The target is VF_1604, a UPF0225 family protein from the Vibrionaceae. Its site spans helices, strands and adjoining loops, where aromatic and aliphatic side chains lie among many acidic ones.

Target sequence: MSKSNHCPCGTKKNYSVCCEPIHNNHSLAITPELLMRSRYSAHVKKLVQYIIDTYHPSCNAEEFREGIIDSVELDWRKLKVIASSLSKENANEGFVTFKATYSEDGQLHQLKECSRFVKEDGKWFYIDGDVE

The starting design is a helical minibinder of 94 residues: DFEEEARRRAEVARRQKDKAPPQLLFFALRGIVRKVYKAAGISAEDLSKAIELVKKRVASRKLTPEEVEEMKRFFARLASSRELLDLLLRALFS

Predicted structure:
Amino acid sequence: MSKSNHCPCGTKKNYSVCCEPIHNNHSLAITPELLMRSRYSAHVKKLVQYIIDTYHPSCNAEEFREGIIDSVELDWRKLKVIASSLSKENANEGFVTFKATYSEDGQLHQLKECSRFVKEDGKWFYIDGDVE
Amino acid sequence: DFEEEARRRAEVARRQKDKAPPQLLFFALRGIVRKVYKAAGISAEDLSKAIELVKKRVASRKLTPEEVEEMKRFFARLASSRELLDLLLRALFS
């Protein structure tokens, strides 16, 4: 089977011009959707530190490093972004609704979430969400 | 050995359950549940059910008493020790 150079986040662009630059410079994720897509592709690429660093500091993500390591070992199959928006009252707050599909033990699972993002010091961070 | 790791991870989840976003809690608790039950030889179907209960818990901070008892019975059936069960239930329900 040939492998695609497409970014795992589903934009149909090559990884090298999609999420890879963002993985090398977090500030290039200039929208909540770009950050969320880069976090998904980081799970596929097993970039544990990038995932930790893009949680808002109040989340204490370092305490959960072992769970994050487990999550990047999942067979992530597909990302579907359903909606994204910025808060009309606060341009430093945004939301992305998505579905991520992974395979485990021969079975498909979905993680559905409306995620909240905040911009601090010129960078977007994932801070909270409603999992379904 | 895996039980000691599971205890340590369950305590982190319990300590941080009110601050951590649901996504972090889900993967933390999922990892604990998976390690404990996979070592016990639980079927993939039963493990998948356990993971769905964890997802429901983190998605809703309010479960009915009936749902709480269903989760307790399910995990009690599958837990390898009383101490680990108590830690899991505290992480899930406190």

All structures and effects on binding described here come from computation, and none has been measured. Each variant makes one or two changes to the binder and is compared with the running best from which it derives.

## Variant 1: p.Lys35Arg

Binder Lys35, in helix 2, has no lasting contact with the target. With arginine in its place, the modelled interface is essentially unchanged. Arginine finds no steady partner either, which probably explains the tolerance, and the starting design remains the running best.

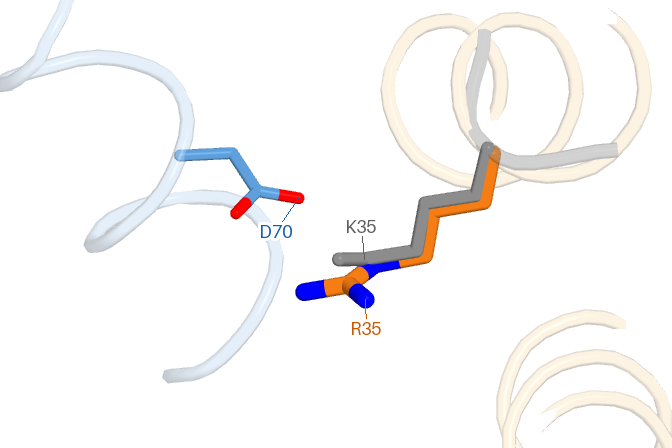
The p.Lys35Arg change, with the old side chain in gray, the new in orange and target Asp70 in blue. In every panel, a dashed line is a polar contact in that particular model; some don't hold up in repeat predictions, and the text doesn't count them.

## Variant 2: p.Gln23Glu

In helix 2, binder Gln23 hydrogen-bonds to target Arg39, Tyr55 and Glu113 and rests against Tyr126. The modelled interface holds level with glutamate, and the change is not kept. Glu23 forms a salt bridge with target Arg39 but lies near the like charge of Glu113, so attraction and repulsion may cancel.

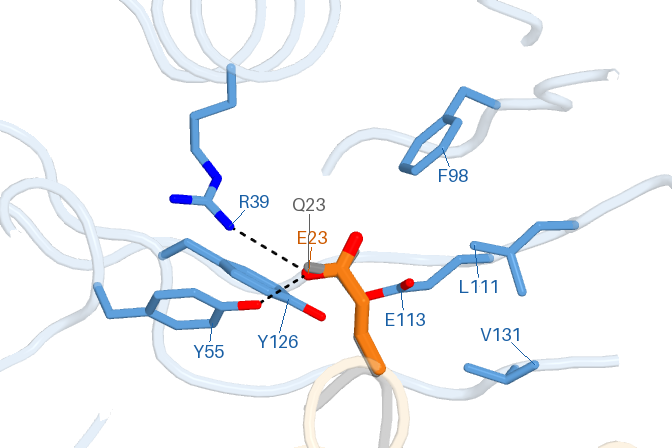
The p.Gln23Glu change among target Arg39, Tyr55, Glu113 and Tyr126.

## Variant 3: p.Ala20Val and p.Ser48His

Binder Ala20, in a loop, lies against target Phe64, while Ser48 in helix 3 only grazes target Gln107 and His109. The modelled interface improves, and both changes enter the running best. Val20 offers Phe64 a larger nonpolar surface, and His48 hydrogen-bonds to target Asp105 and Gln107. Either change, or both, could be responsible.

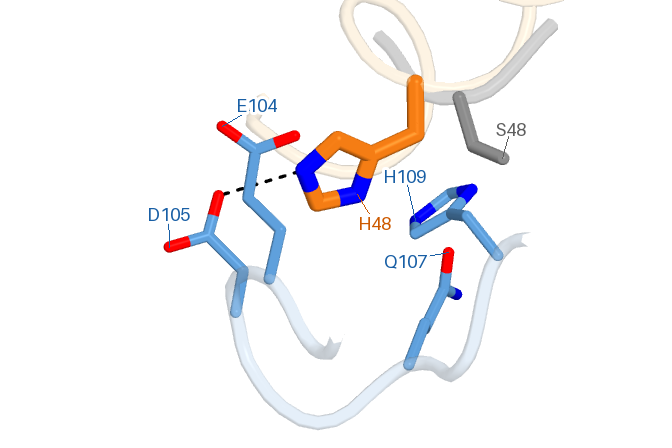
The p.Ser48His change beside target Glu104, Asp105, Gln107 and His109.

## Variant 4: p.Lys19Ala and p.Ala28Val

Binder Lys19 in helix 1 brushes target Ser58 and Cys59, and Ala28 in helix 2 meets target Phe64. Together the changes make the modelled interface deteriorate sharply. Ala19 has no steady contact, while Val28 still meets Phe64. Branched valine may fit this helical position poorly, though losing the lysine could also matter.

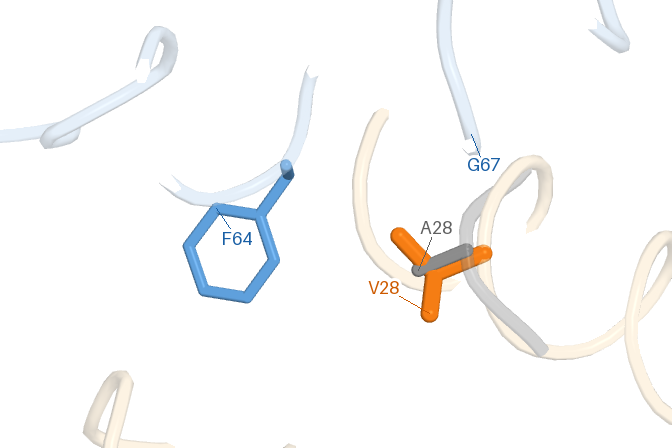
The p.Ala28Val change with target Phe64 and Gly67.

## Variant 5: p.Glu5Ile and p.Leu24Ile

Binder Glu5 in helix 1 sits near the like charge of target Glu66. Leu24 in helix 2 nestles among target Tyr55, Ala61, Phe64 and Ile68. The modelled interface deteriorates greatly. Ile5 scarcely reaches Glu66, and Ile24 loses Ile68. Branching nearer the backbone may spoil the fit at position 24, but the two effects are not separated.

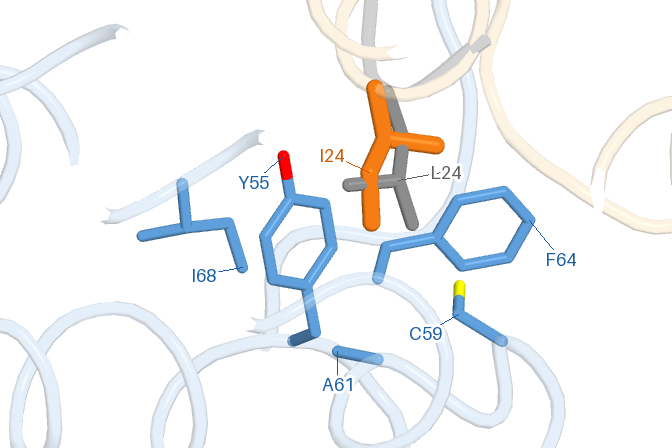
The p.Leu24Ile change among target Tyr55, Ala61, Phe64 and Ile68.

## Variant 6: p.Glu5Gln

Binder Glu5, close to target Glu66, now becomes a neutral amide of similar size. The modelled interface improves, and Gln5 joins Val20 and His48 in the running best. Glutamine makes no steady contact, so relief of repulsion is the likely benefit. Binder Arg9 also gains a salt bridge to Glu66, and binder Phe27 gains contact with target Leu74 and Leu111.

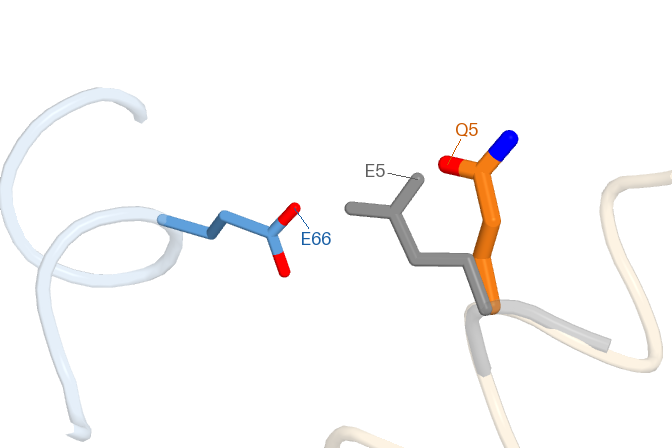
The p.Glu5Gln change near target Glu66.

## Variant 7: p.Gln16Asn

From helix 1, binder Gln16 hydrogen-bonds to target Asn60 and leans on Phe64. When it is shortened by one methylene, the modelled interface deteriorates markedly. Asn16 keeps Phe64 but loses the hydrogen bond, suggesting that the amide needs glutamine's reach. The salt bridge from binder Arg15 to target Glu63 also disappears.

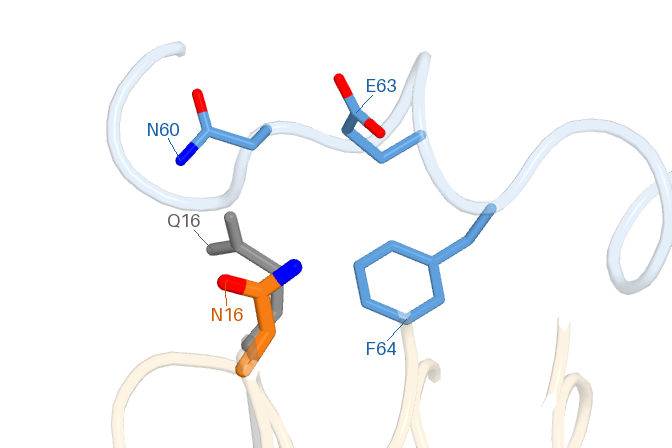
The p.Gln16Asn change with target Asn60, Glu63 and Phe64.

## Variant 8: p.Val12Ala and p.Val20Ala

Both binder valines touch target Phe64, and Val12, in helix 1, also touches target Glu63. A large deterioration of the modelled interface follows. Ala12 hardly reaches either partner, whereas Ala20 still meets Phe64. Thinner nonpolar cover around the ring is a plausible cause, with each position's share unknown.

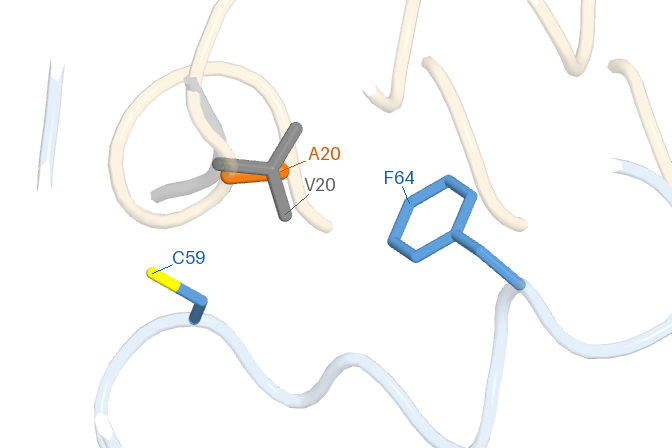
The p.Val20Ala change beside target Cys59 and Phe64.

## Variant 9: p.Pro22Lys

Binder Pro22 begins helix 2, lying against target Gly129. With lysine there, the modelled interface deteriorates severely. Lys22 trades that contact for a salt bridge to target Asp130. A flexible ion pair may be poor compensation for a rigid ring set close to the target's backbone.

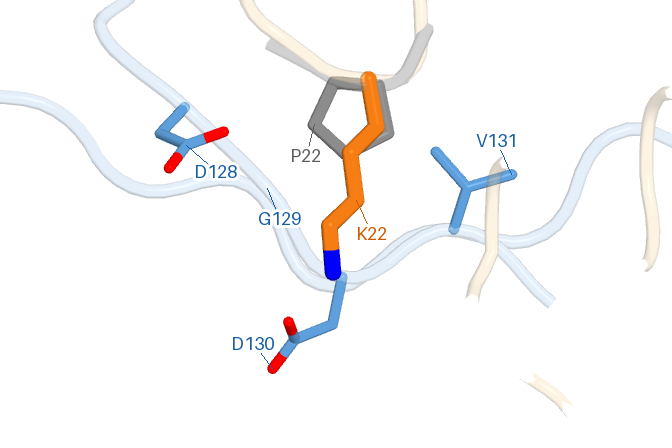
The p.Pro22Lys change with target Asp128, Gly129, Asp130 and Val131.

## Variant 10: p.Ala44Ser and p.Phe74Ala

Neither binder Ala44 in helix 3 nor Phe74 in helix 4 steadily contacts the target. The modelled interface deteriorates substantially. Ser44 now touches target Asp105, and Ala74 stays out of contact. Removing a large aromatic group might disturb the binder's own fold, but the contacts establish no cause.

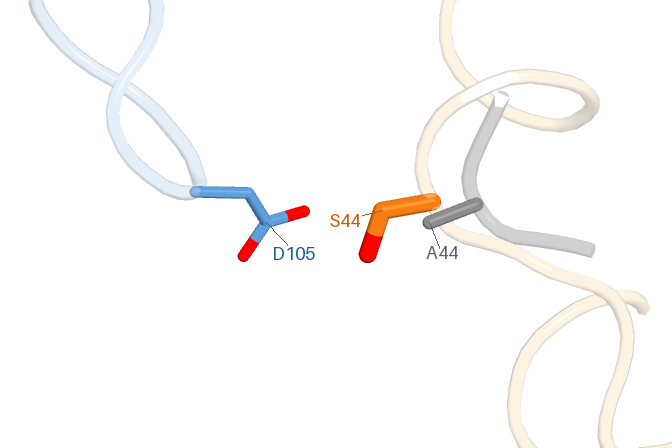
The p.Ala44Ser change near target Asp105.

## Variant 11: p.Leu24Met

Binder Leu24, held among target Tyr55, Ala61, Phe64 and Ile68, is changed alone. The modelled interface deteriorates steeply. Like isoleucine, methionine misses Ile68 while keeping the other partners. All three side chains are hydrophobic and similar in size, so this pocket appears to discriminate by shape.

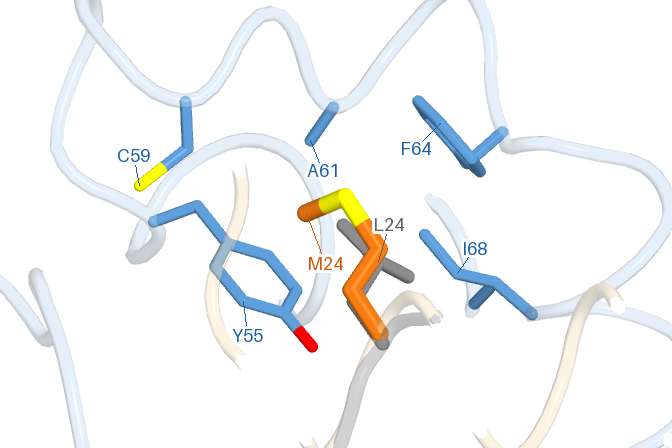
The p.Leu24Met change among target Tyr55, Ala61, Phe64 and Ile68.

## Variant 12: p.Asp1Gly

Asp1, at the binder's amino terminus, has no steady partner on the target. On its replacement by glycine, the modelled interface deteriorates greatly. Gly1 has no partner either. Contacts shift elsewhere, including loss of the hydrogen bond from binder His48 to target Asp105, but nothing local explains the result.

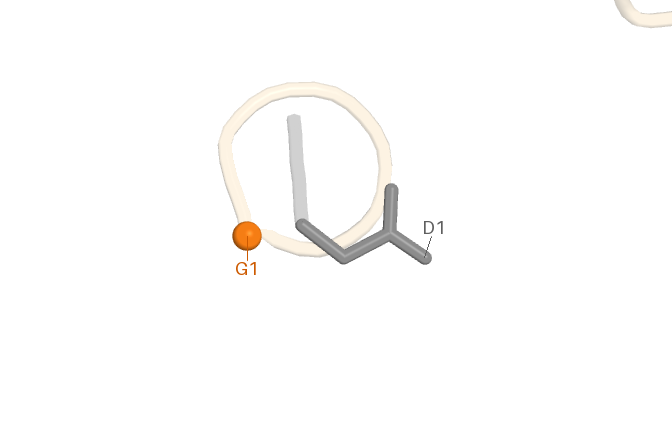
The p.Asp1Gly change, with no target residue close enough to be drawn.

## Variant 13: p.Phe27His and p.His48Arg

Binder Phe27 in helix 2 rests against target Ser71, Leu74, Trp76 and Leu111, while His48 engages target Glu104 and Asp105. Here the modelled interface deteriorates sharply, and the binder shifts position. His27 hydrogen-bonds to target His43, Tyr55 and Ser71, and Arg48 finds no stable partner. The new polar bonds apparently cannot repay the combined losses.

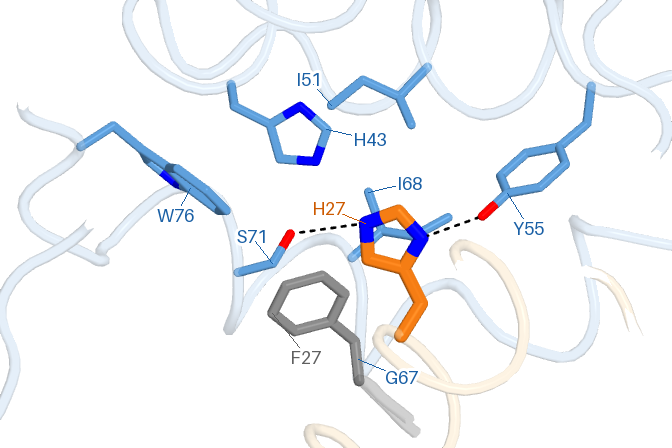
The p.Phe27His change with target His43, Tyr55, Ser71 and Trp76.

## Variant 14: p.Arg9Phe

Binder Arg9 in helix 1 forms salt bridges with target Glu66 and Asp70. Phenylalanine makes the modelled interface deteriorate heavily. The new ring meets target Phe64, but both bridges are gone, suggesting that charge pairing is worth more here than added aromatic contact.

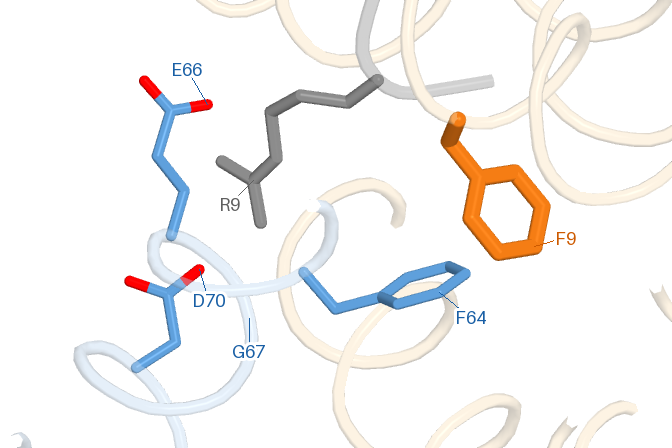
The p.Arg9Phe change beside target Phe64, Glu66 and Asp70.

## Variant 15: p.Val12Ala and p.Phe27Leu

Binder Val12 touches target Glu63 and Phe64, and Phe27 reaches target Ser71, Leu74, Trp76 and Leu111. With both made smaller, the modelled interface deteriorates markedly. Ala12 loses steady contact, and Leu27 settles against target Gly67 and Ile68 instead. Lost reach probably matters, although neither change is tested alone.

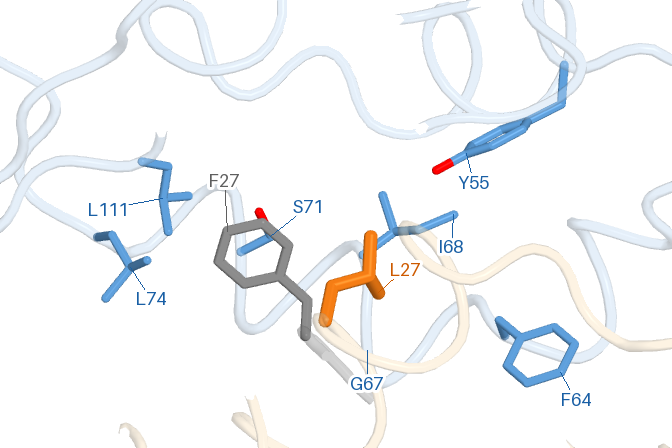
The p.Phe27Leu change among target Gly67, Ile68, Ser71, Leu74 and Leu111.

## Variant 16: p.Arg61Met

Binder Arg61, in a loop, makes only glancing contact with target Glu132. The modelled interface deteriorates severely with methionine, which has no steady contact. Longer-range attraction to the acidic surface may be lost, but so faint a contact leaves the reason uncertain.

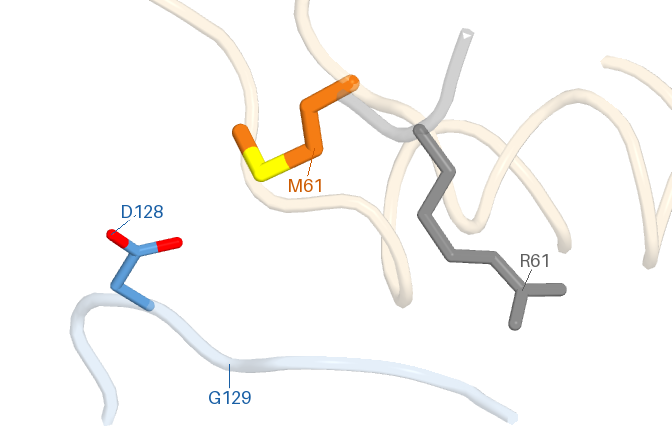
The p.Arg61Met change near target Asp128 and Gly129, with the old binder laid onto the new pose.

## Variant 17: p.Pro22Glu and p.Arg34Gln

Binder Pro22 lies on target Gly129, and Arg34, further along helix 2, forms salt bridges with target Glu104 and Asp105. The result is a large deterioration of the modelled interface. Glu22 hydrogen-bonds to the backbone of target Val131 but approaches negatively charged Asp130, while Gln34 only skims Glu104. Both changes plausibly worsen the charge match.

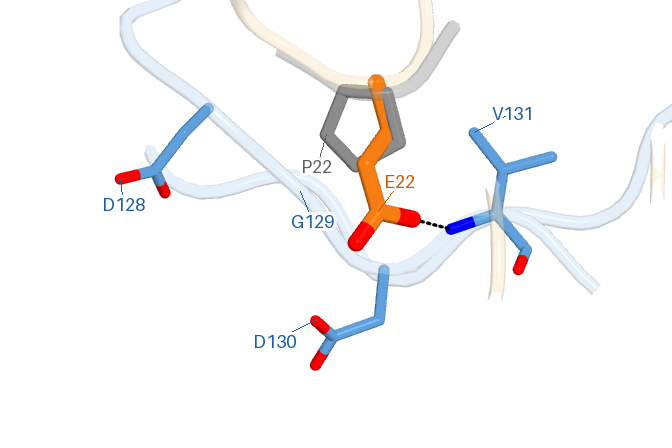
The p.Pro22Glu change with target Gly129, Asp130 and Val131.

## The resulting design

The overall best is variant 6, carrying p.Glu5Gln, p.Ala20Val and p.Ser48His. Its modelled interface is greatly improved over the start and is predicted with confidence.

Final sequence: DFEEQARRRAEVARRQKDKVPPQLLFFALRGIVRKVYKAAGISAEDLHKAIELVKKRVASRKLTPEEVEEMKRFFARLASSRELLDLLLRALFS

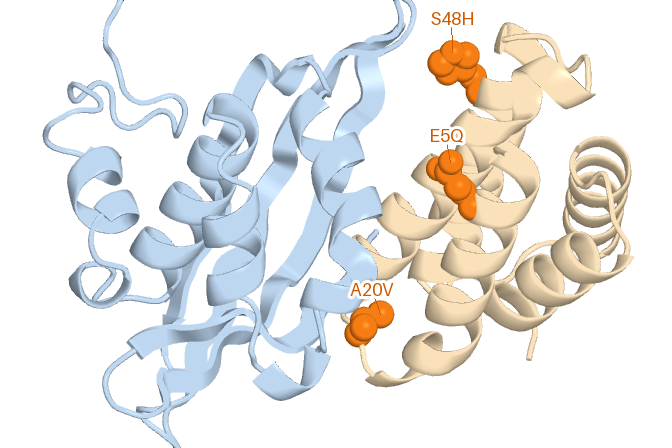
The final complex, with the target pale blue, the binder pale orange and side chains that differ from the start as orange spheres.

## What the target wants from a binder

The predictions favor a closely fitted nonpolar center. Binder position 24 prefers leucine, which reaches target Ile68, to isoleucine or methionine, and position 22 suits proline against target Gly129. Valines at 12 and 20 and alanine at 28 surround target Phe64, while phenylalanine at 27 reaches target Trp76 and Leu111, although the evidence for these four positions comes from paired changes.

Around that center, the predictions favor polar groups matched to a largely acidic rim: arginine at 9 for target Glu66 and Asp70, neutral glutamine at 5, and glutamine at 16, long enough to reach target Asn60. Binder Arg34 and His48 appear to suit target Glu104 and Asp105, again on paired evidence.

The models argue against placing acids beside target acids without a compensating partner, shortening side chains that already reach the target, and trading close packing for a new polar bond. Even residues with little or no contact, such as binder Asp1 and Arg61, cannot be assumed free to change.